Designing a minibinder against an AbiEii/AbiGii toxin family protein

The target is a nucleotidyl transferase of the AbiEii/AbiGii toxin family, from Bacteroidota.

Target sequence: MDRITKLQLAFCSFLIPDDNSGINELLGTKLRALYQRSKGRDLFDLDYARRNMRVNVDEIIHCFTKYIEFATGKRAPTQKEFLLNIEGKATDSNFIGDMEGLLRPEIKFDVAAAFDWLKADVIQKM

Starting binder sequence: PPELTEGERASLSRSPEENKEVIRGFLDIIMAEIKEDFPENLSKTLKKGGSDEEIMEVFLKFKFLMGLVMKNMKKLQ

Predicted starting complex, target first:
């Protein structure tokens, strides 16, 4: 099986959306992006979904684990590694500033509450 | 007995029309990924001389996102 076919199986056959599983799969890719890049929009998107939609954190973590293991060839980060990564971003003005031009004035984003939720309800389950 | 999450409680307390507004917000998130992150990721991959597999990964994510757009647009009809 060639490498392109393996990538297609990792994304297309496993990730083709159906009703509710698509949201958790997308949020798994957002959790991967949050870990691997420094863009506050990833945190906003996770917080928006958990506040407004029915999400399954266990499925989100499962999808995150598969994506990051596939992408790196290494095991997913431990709970401690993820927490250290996020704490570094919480003090990064570029991470926080990424969101300033993206939000409509009527949309409120409580960054501290989003981080608290992420730590307590997602990272703790890793 | 397990407690409902904040999102579950919010979803159950809203009318069907209010939940459609939440779906529109979710579509905004998907569209932002398509419009902003896909071109950036493709450009970064090409600029660093990315392999065929790395380029294909970017396009497979795009295909997945388009599938999500179509599914959620149907929920608004």
């Amino acid at each position: 099986m060639d490498r392109i076919t393996k990538l297609q199986l990792a994304f297309c056959s496993f990730l083709i959306p159906d009703d509710n599983s698509g949201i958790n799969e997308l949020l798994g890719t957002k959790l991967r992006a949050l870990y691997q890049r420094s863009k506050g929009r990833d945190l906003f998107d996770l917080d928006y979904a958990r506040r407004n939609m029915r999400v399954n954190v266990d499925e989100i973590i499962h999808c995150f684990t598969k994506y990051i293991e596939f992408a790196t060839g290494k095991r997913a980060p431990t709970q401690k590694e993820f927490l250290l990564n996020i704490e570094g971003k919480a003090t990064d003005s570029n991470f926080i500033g990424d969101m300033e031009g993206l939000l409509r004035p009527e949309i409120k984003f409580d960054v501290a509450a989003a981080f608290d939720w992420l730590k307590a309800d997602v990272i703790q389950k890793m | 007995p397990p407690e409902l999450t904040e999102g579950e409680r919010a979803s159950l307390s809203r009318s069907p029309e209010e939940n459609k507004e939440v779906i529109r917000g979710f579509l905004d998130i998907i569209m932002a990924e398509i419009k902003e992150d896909f071109p950036e990721n493709l450009s970064k991959t090409l600029k660093k001389g990315g392999s065929d597999e790395e380029i294909m990964e970017v396009f497979l994510k795009f295909k997945f996102l388009m599938g999500l757009v179509m599914k959620n647009m149907k929920k608004l009809q």

All structures and binding outcomes here are computed predictions, not laboratory measurements.

1. Gly7Ser adds a small polar side chain to the binder's first helix. The parent, meaning the best design so far, is the starting binder, which has no reliable placement on the target and so no contacts to assign to Gly7. Is the variant predicted to outperform the parent at binding? No, it underperforms in the model. Its placement is also uncertain, so no contact explains the drop.

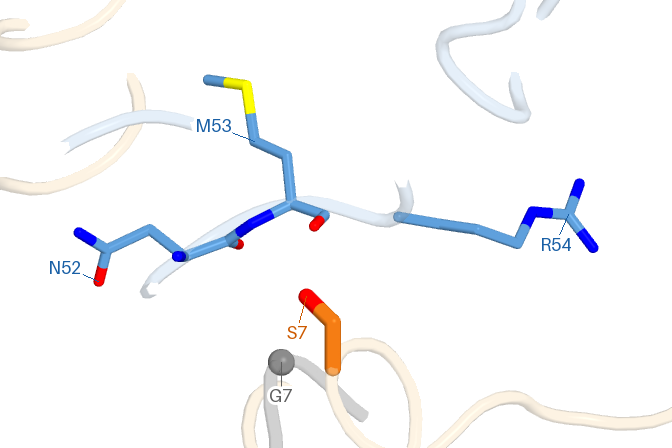
Gly7Ser near target Asn52, Met53 and Arg54, with the old side chain in gray, the new one in orange and target residues in blue. Throughout, dashed lines are the polar contacts of just the one model drawn; the discussion ignores those that don't recur across predictions.

2. Glu8Gln removes a negative charge from the first helix, at a position with no established partner. Would the model consider this an affinity-maturing change? No, predicted affinity erodes. Glutamine is about the size of glutamate, so the lost charge may matter, but the variant has no dependable pose in which to check.

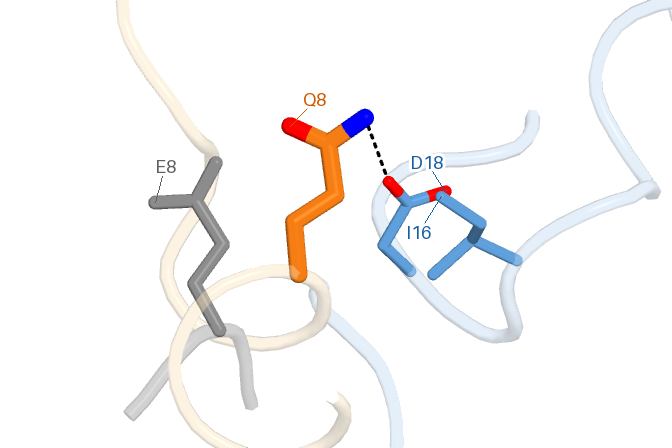
Glu8Gln, with the parent overlaid on the variant's pose, near target Ile16 and Asp18.

3. Glu8Lys reverses the charge of the same unassigned glutamate. Should it go into an affinity-maturation round? No, it is predicted to undermine binding. The pose stays unresolved. Both replacements of Glu8 remove an acid and both fare worse, which tentatively suggests that negative charge is useful here.

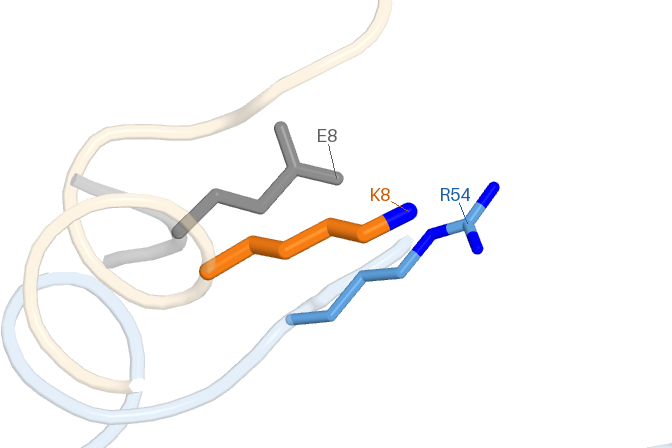
Glu8Lys, with the parent overlaid on the variant's pose, near target Arg54.

4. Phe26His puts a smaller, more polar ring in the binder's second helix, where the phenylalanine's contacts are unknown. Does it raise predicted binding? It doesn't; it lowers it. No trustworthy pose emerges. A plausible reason is that histidine supplies less hydrophobic surface for packing, whether within the binder or against the target.

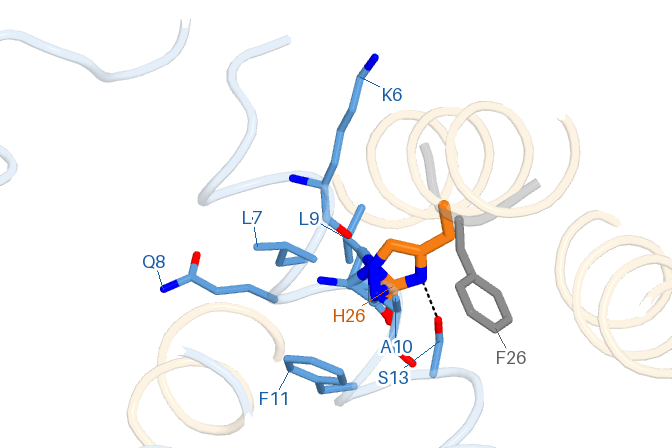
Phe26His, with the parent overlaid on the variant's pose, near target Lys6 to Phe11 and Ser13.

5. Glu6Tyr exchanges an acid in the first helix, with no partner yet defined, for an aromatic ring. What is the likely effect? The model predicts a loss in binding. The variant cannot be placed with confidence, so it is unclear whether the missing charge or the added bulk is responsible.

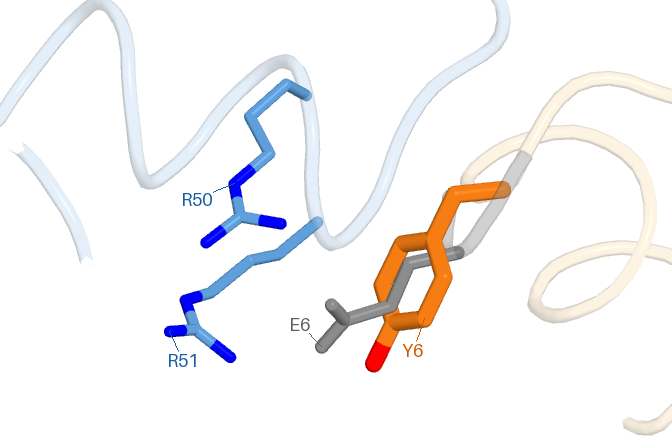
Glu6Tyr beside target Arg50 and Arg51.

6. Arg14Glu reverses a charge in the loop after the binder's first helix, where the arginine has no assignable contacts. Is it true that this is expected to impair recognition of the target? True, predicted recognition is impaired. The docking remains uncertain and offers no explanation, but adding acid to the binder is evidently not favored everywhere.

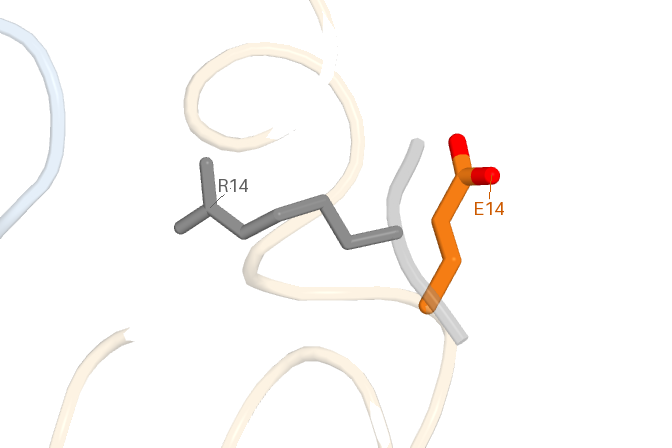
Arg14Glu, with the parent overlaid on the variant's pose and no target residue close enough to draw.

7. Leu12Val shortens a hydrophobic side chain in the first helix, again with no known target partner. Does this variant outperform the parent in predicted binding? No, they perform about alike. It still lacks a settled pose, and the similar chemistry of the two residues may be why little changes. The starting binder remains the parent.

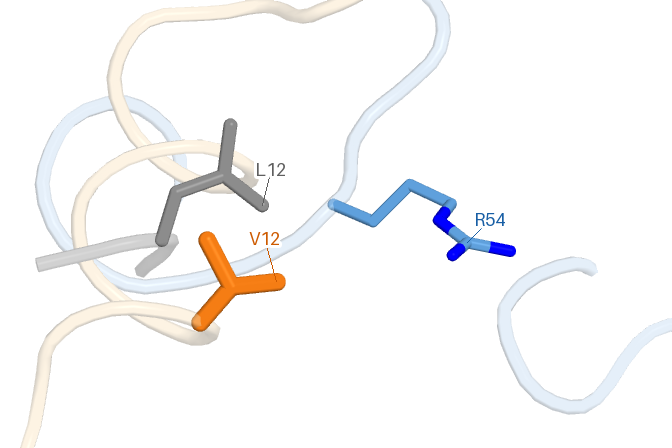
Leu12Val near target Arg54.

8. Lys63Ile replaces a charged residue in the binder's third helix, whose contacts are undefined, with a branched hydrophobic one. Would this count as affinity-maturing in the model? Yes, predicted affinity improves, and the variant becomes the parent. The binder can now be placed on the target, yet Ile63 makes no consistent contact with it. The benefit may be indirect, perhaps through better packing of the binder's helices or the removal of a positive charge.

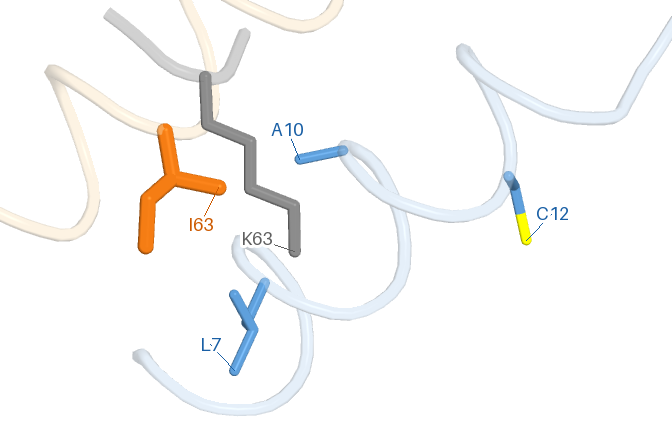
Lys63Ile near target Leu7, Ala10 and Cys12.

9. Gly7Ser is tried on the new parent, in which the backbone of Gly7 hydrogen-bonds to the backbone of target Arg50. Should it go into an affinity-maturation round this time? No, it is predicted to undermine binding severely. The variant loses the defined pose. A bond between backbones requires a close approach, which even serine may obstruct.

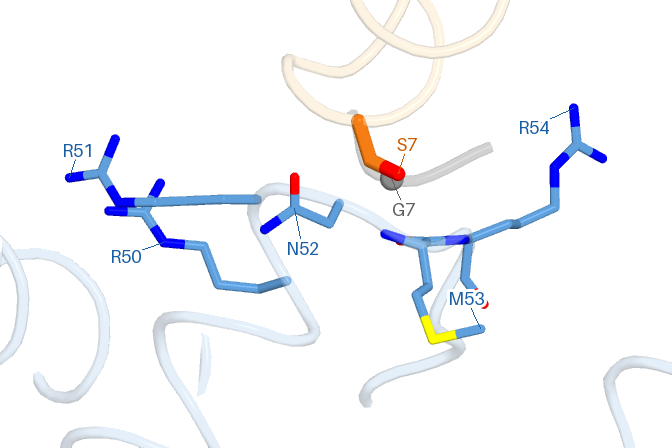
Gly7Ser beside the target stretch from Arg50 to Arg54.

10. Gly7Ala adds only a methyl group to the residue that bonds with the backbone of target Arg50. Does that raise predicted binding? It doesn't; it lowers it, though less than serine does. The pose again becomes unreliable. Alanine usually stabilizes a helix better than glycine, so the loss suggests that room at the interface matters more here.

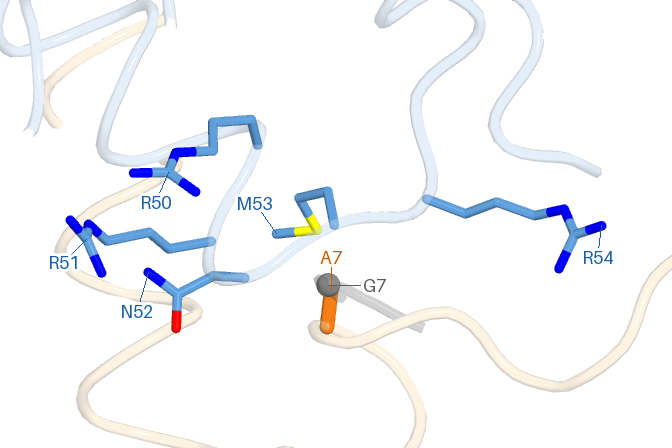
Gly7Ala beside the target stretch from Arg50 to Arg54.

11. Gly7Phe puts a large aromatic ring at that same point of backbone contact with target Arg50. What is the likely effect? A large loss in binding is predicted. No dependable pose survives. Polar, small and bulky replacements all fall short, consistent with a site that has no space for a side chain.

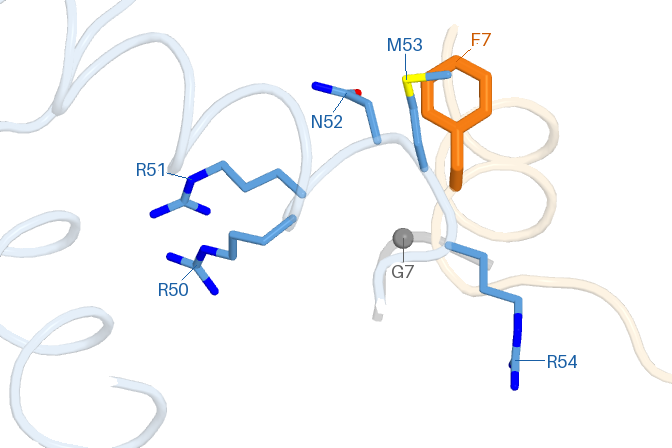
Gly7Phe overlaid on the parent's pose, beside target Arg50 to Arg54.

12. Glu21Asp shortens an acid in the second helix that only grazes target Tyr48 and Arg104. Would this be expected to impair recognition? Yes, predicted recognition is badly impaired. The variant has no secure placement, and such faint contacts do not account for so large a drop. Aspartate is a poorer helix former than glutamate, so the cost may lie in the binder's own structure.

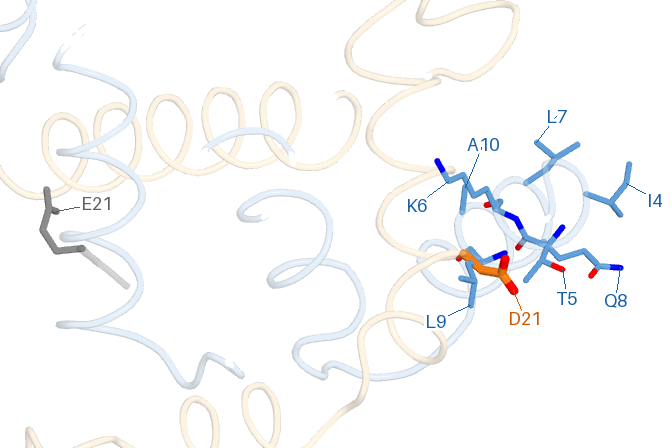
Glu21Asp overlaid on the parent's pose, with target Ile4 to Ala10 drawn.

13. Glu6Gly strips away a side chain that forms salt bridges with target Arg50 and Arg51. Is the variant predicted to outperform the parent? No, it underperforms by a wide margin. Its position on the target becomes uncertain. Glycine may loosen the helix, but tyrosine also fares worse here in the starting binder, so the simplest inference is that the two arginines need an acidic partner.

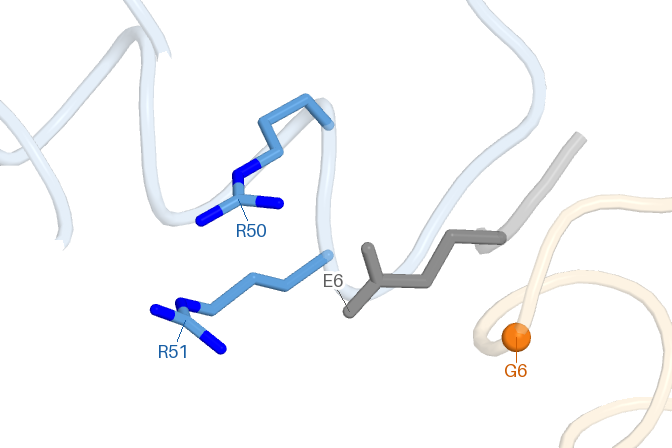
Glu6Gly overlaid on the parent's pose, beside target Arg50 and Arg51.

14. Leu60Asp puts a short acid in the third helix, where the leucine rests against target Leu7. Would the model call this affinity-maturing? No, predicted affinity erodes. The binder is left without a clear pose. A charged group is a poor substitute in a hydrophobic contact, and it may also disturb the packing of the binder itself.

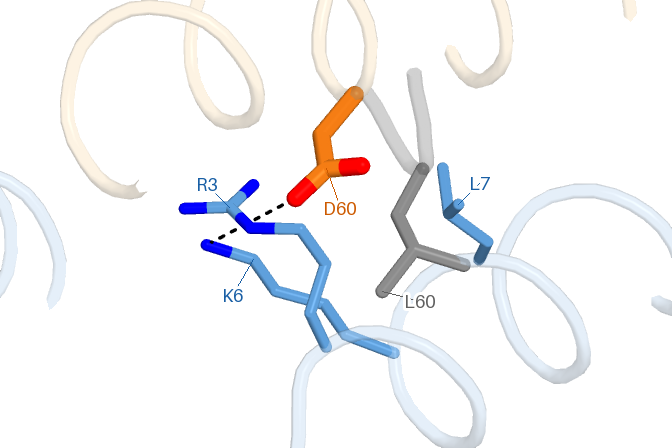
Leu60Asp near target Arg3, Lys6 and Leu7.

15. Asp28Tyr replaces an acid in the second helix that forms a salt bridge with target Arg104. Should it go into an affinity-maturation round? Yes, it is predicted to boost binding greatly, and this variant, which keeps Ile63, becomes the parent. Tyr28 has no steady partner on the target, but the pose shifts. Binder Ala10 now packs against target Asn52, and binder Ile23 against target Ile23 and Met53. Binder Glu8 gives up a salt bridge to target Arg54, while binder Val22 loses its backbone hydrogen bond to target Tyr48 and its packing on target Asn52. The old Asp28 bridge may have held the binder in a less favorable position, and releasing it may allow better hydrophobic packing.

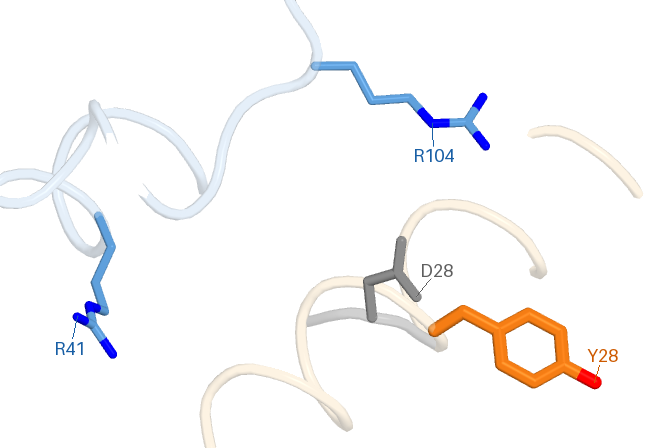
Asp28Tyr near target Arg41 and Arg104.

16. Leu60Glu introduces a longer acid at a leucine that, in the current pose, just brushes target Ile4. Does it raise predicted binding? It doesn't; it lowers it sharply. Glu60 only skims target Ala10, and the pose shifts again. The earlier contacts of binder Glu8 and Val22 return, while the packing gained by binder Ala10 and Ile23 disappears. With both acids faring worse, position 60 seems to need hydrophobic character, possibly to support the favored arrangement more than to grip the target.

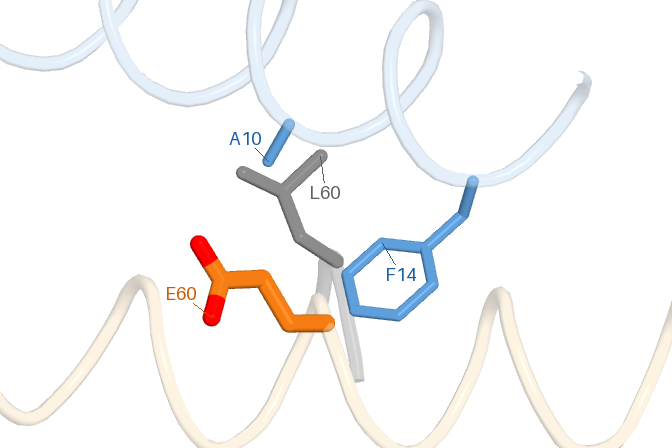
Leu60Glu, with the parent overlaid on the variant's pose, near target Ala10 and Phe14.

17. Ser11Thr adds a methyl group to a first-helix residue in light contact with target Asn52 and Arg54. What is the likely effect? The prediction is a steep loss in binding. The variant no longer docks reliably. The light contacts do not settle why, but threonine branches close to the backbone and could crowd the target or strain the helix.

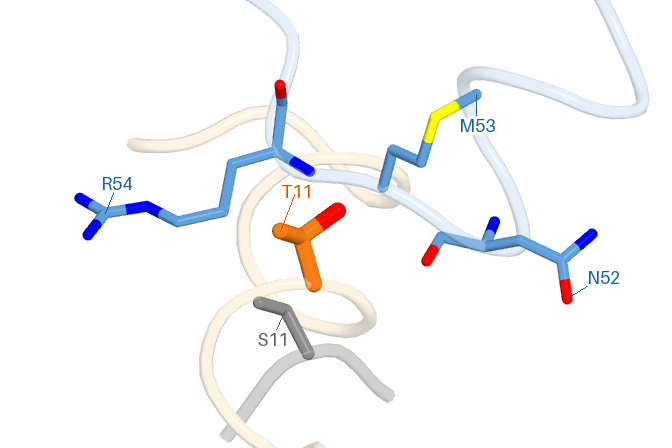
Ser11Thr overlaid on the parent's pose, beside target Asn52, Met53 and Arg54.

18. Lys61Trp removes a positive charge in the third helix that lies close to another, on target Arg32. Is it true that this would impair recognition in the model? True, predicted recognition suffers greatly. No convincing pose remains. Any relief from repulsion is apparently outweighed, perhaps because the bulky, rigid ring does not fit where the flexible lysine does.

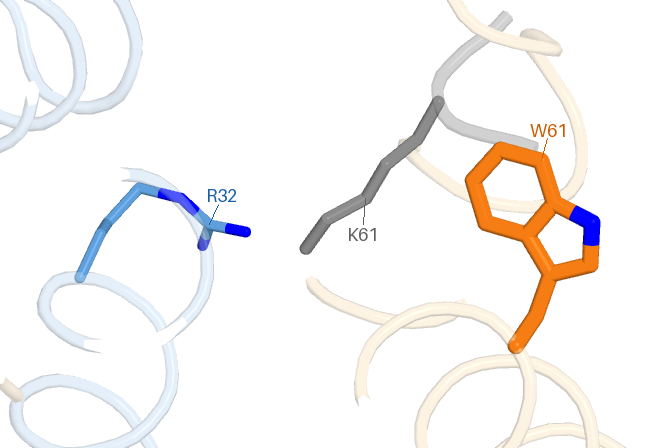
Lys61Trp overlaid on the parent's pose, beside target Arg32.

19. Ile23Met changes the second-helix residue that packs against target Ile23 and Met53. Does the variant outperform the parent in predicted binding? No, it falls far behind. Binder Met23 keeps both partners, and new packing appears between binder Phe26 and target Ile23, and between binder Glu53 and target Ile4. However, binder Ile30 loses its packing on target Lys30, and binder Lys71 its salt bridge to target Glu25. The longer, unbranched side chain may seat the helices differently, at a cost the new contacts do not repay.

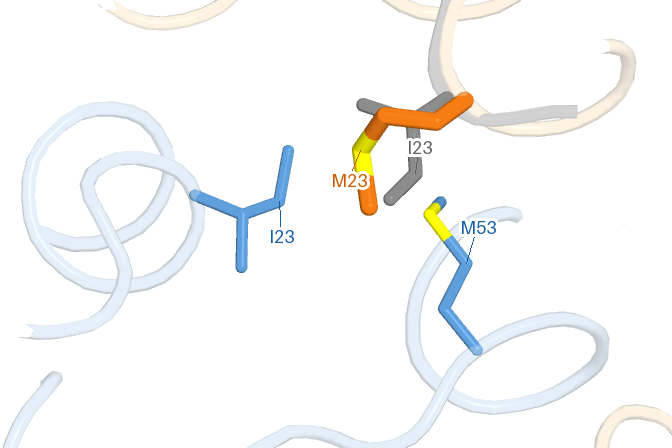
Binder Ile23Met beside target Ile23 and Met53.

The best design overall carries Lys63Ile and Asp28Tyr. It is predicted to bind far better than the starting binder, and its interface is modelled with confidence.

Final binder sequence: PPELTEGERASLSRSPEENKEVIRGFLYIIMAEIKEDFPENLSKTLKKGGSDEEIMEVFLKFIFLMGLVMKNMKKLQ

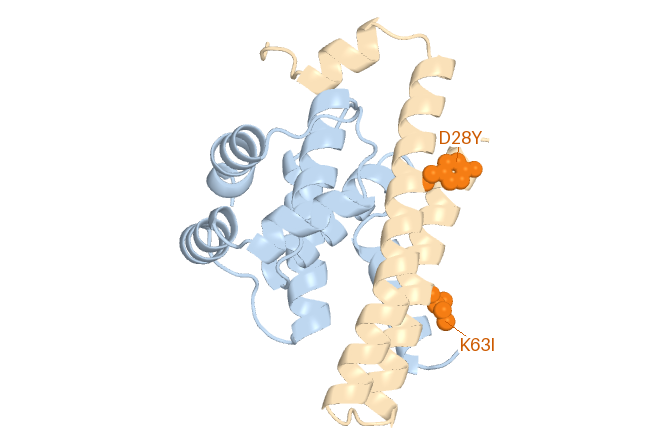
The final complex, with the target in pale blue, the binder in pale orange and the side chains that differ from the start as orange spheres.

Against this target, the predictions favor a first helix that lies close along Arg50 to Asn52. Binder Glu6 supplies an acid for target Arg50 and Arg51, and Gly7 bonds to their backbones, apparently with no room for a side chain. Binder Ala10 packs on target Asn52, and Arg14 hydrogen-bonds to that residue's backbone.

The center of the modelled interface calls for hydrophobic side chains. Binder Ile23 meets target Ile23 and Met53, Phe26 lies against target Leu27, Asp45, Tyr48, Ala49 and Met53, and Ile30 against target Leu26, Lys30 and Asp45. From the third helix, Phe64 packs on target Tyr67, Leu65 on target Thr29, and Leu68 on target Glu25 and Leu26.

Complementary charges and hydrogen bonds surround this center, though these positions are not tested by substitution. Binder Glu33 pairs with target Lys30, Glu36 with Arg41, Asp37 with Arg37 and Arg41, Glu40 with Lys39, and Lys71 with Glu25. Binder Asn72 and Lys75 bond to the backbones of target Ile23 and Asp19, respectively.

The predictions also favor keeping Tyr28 and Ile63, although neither steadily touches the target. They argue against any side chain at binder position 7, loss of the acid at 6, an acid at 60, tryptophan at 61, and even the conservative substitutions Ser11Thr, Glu21Asp and Ile23Met.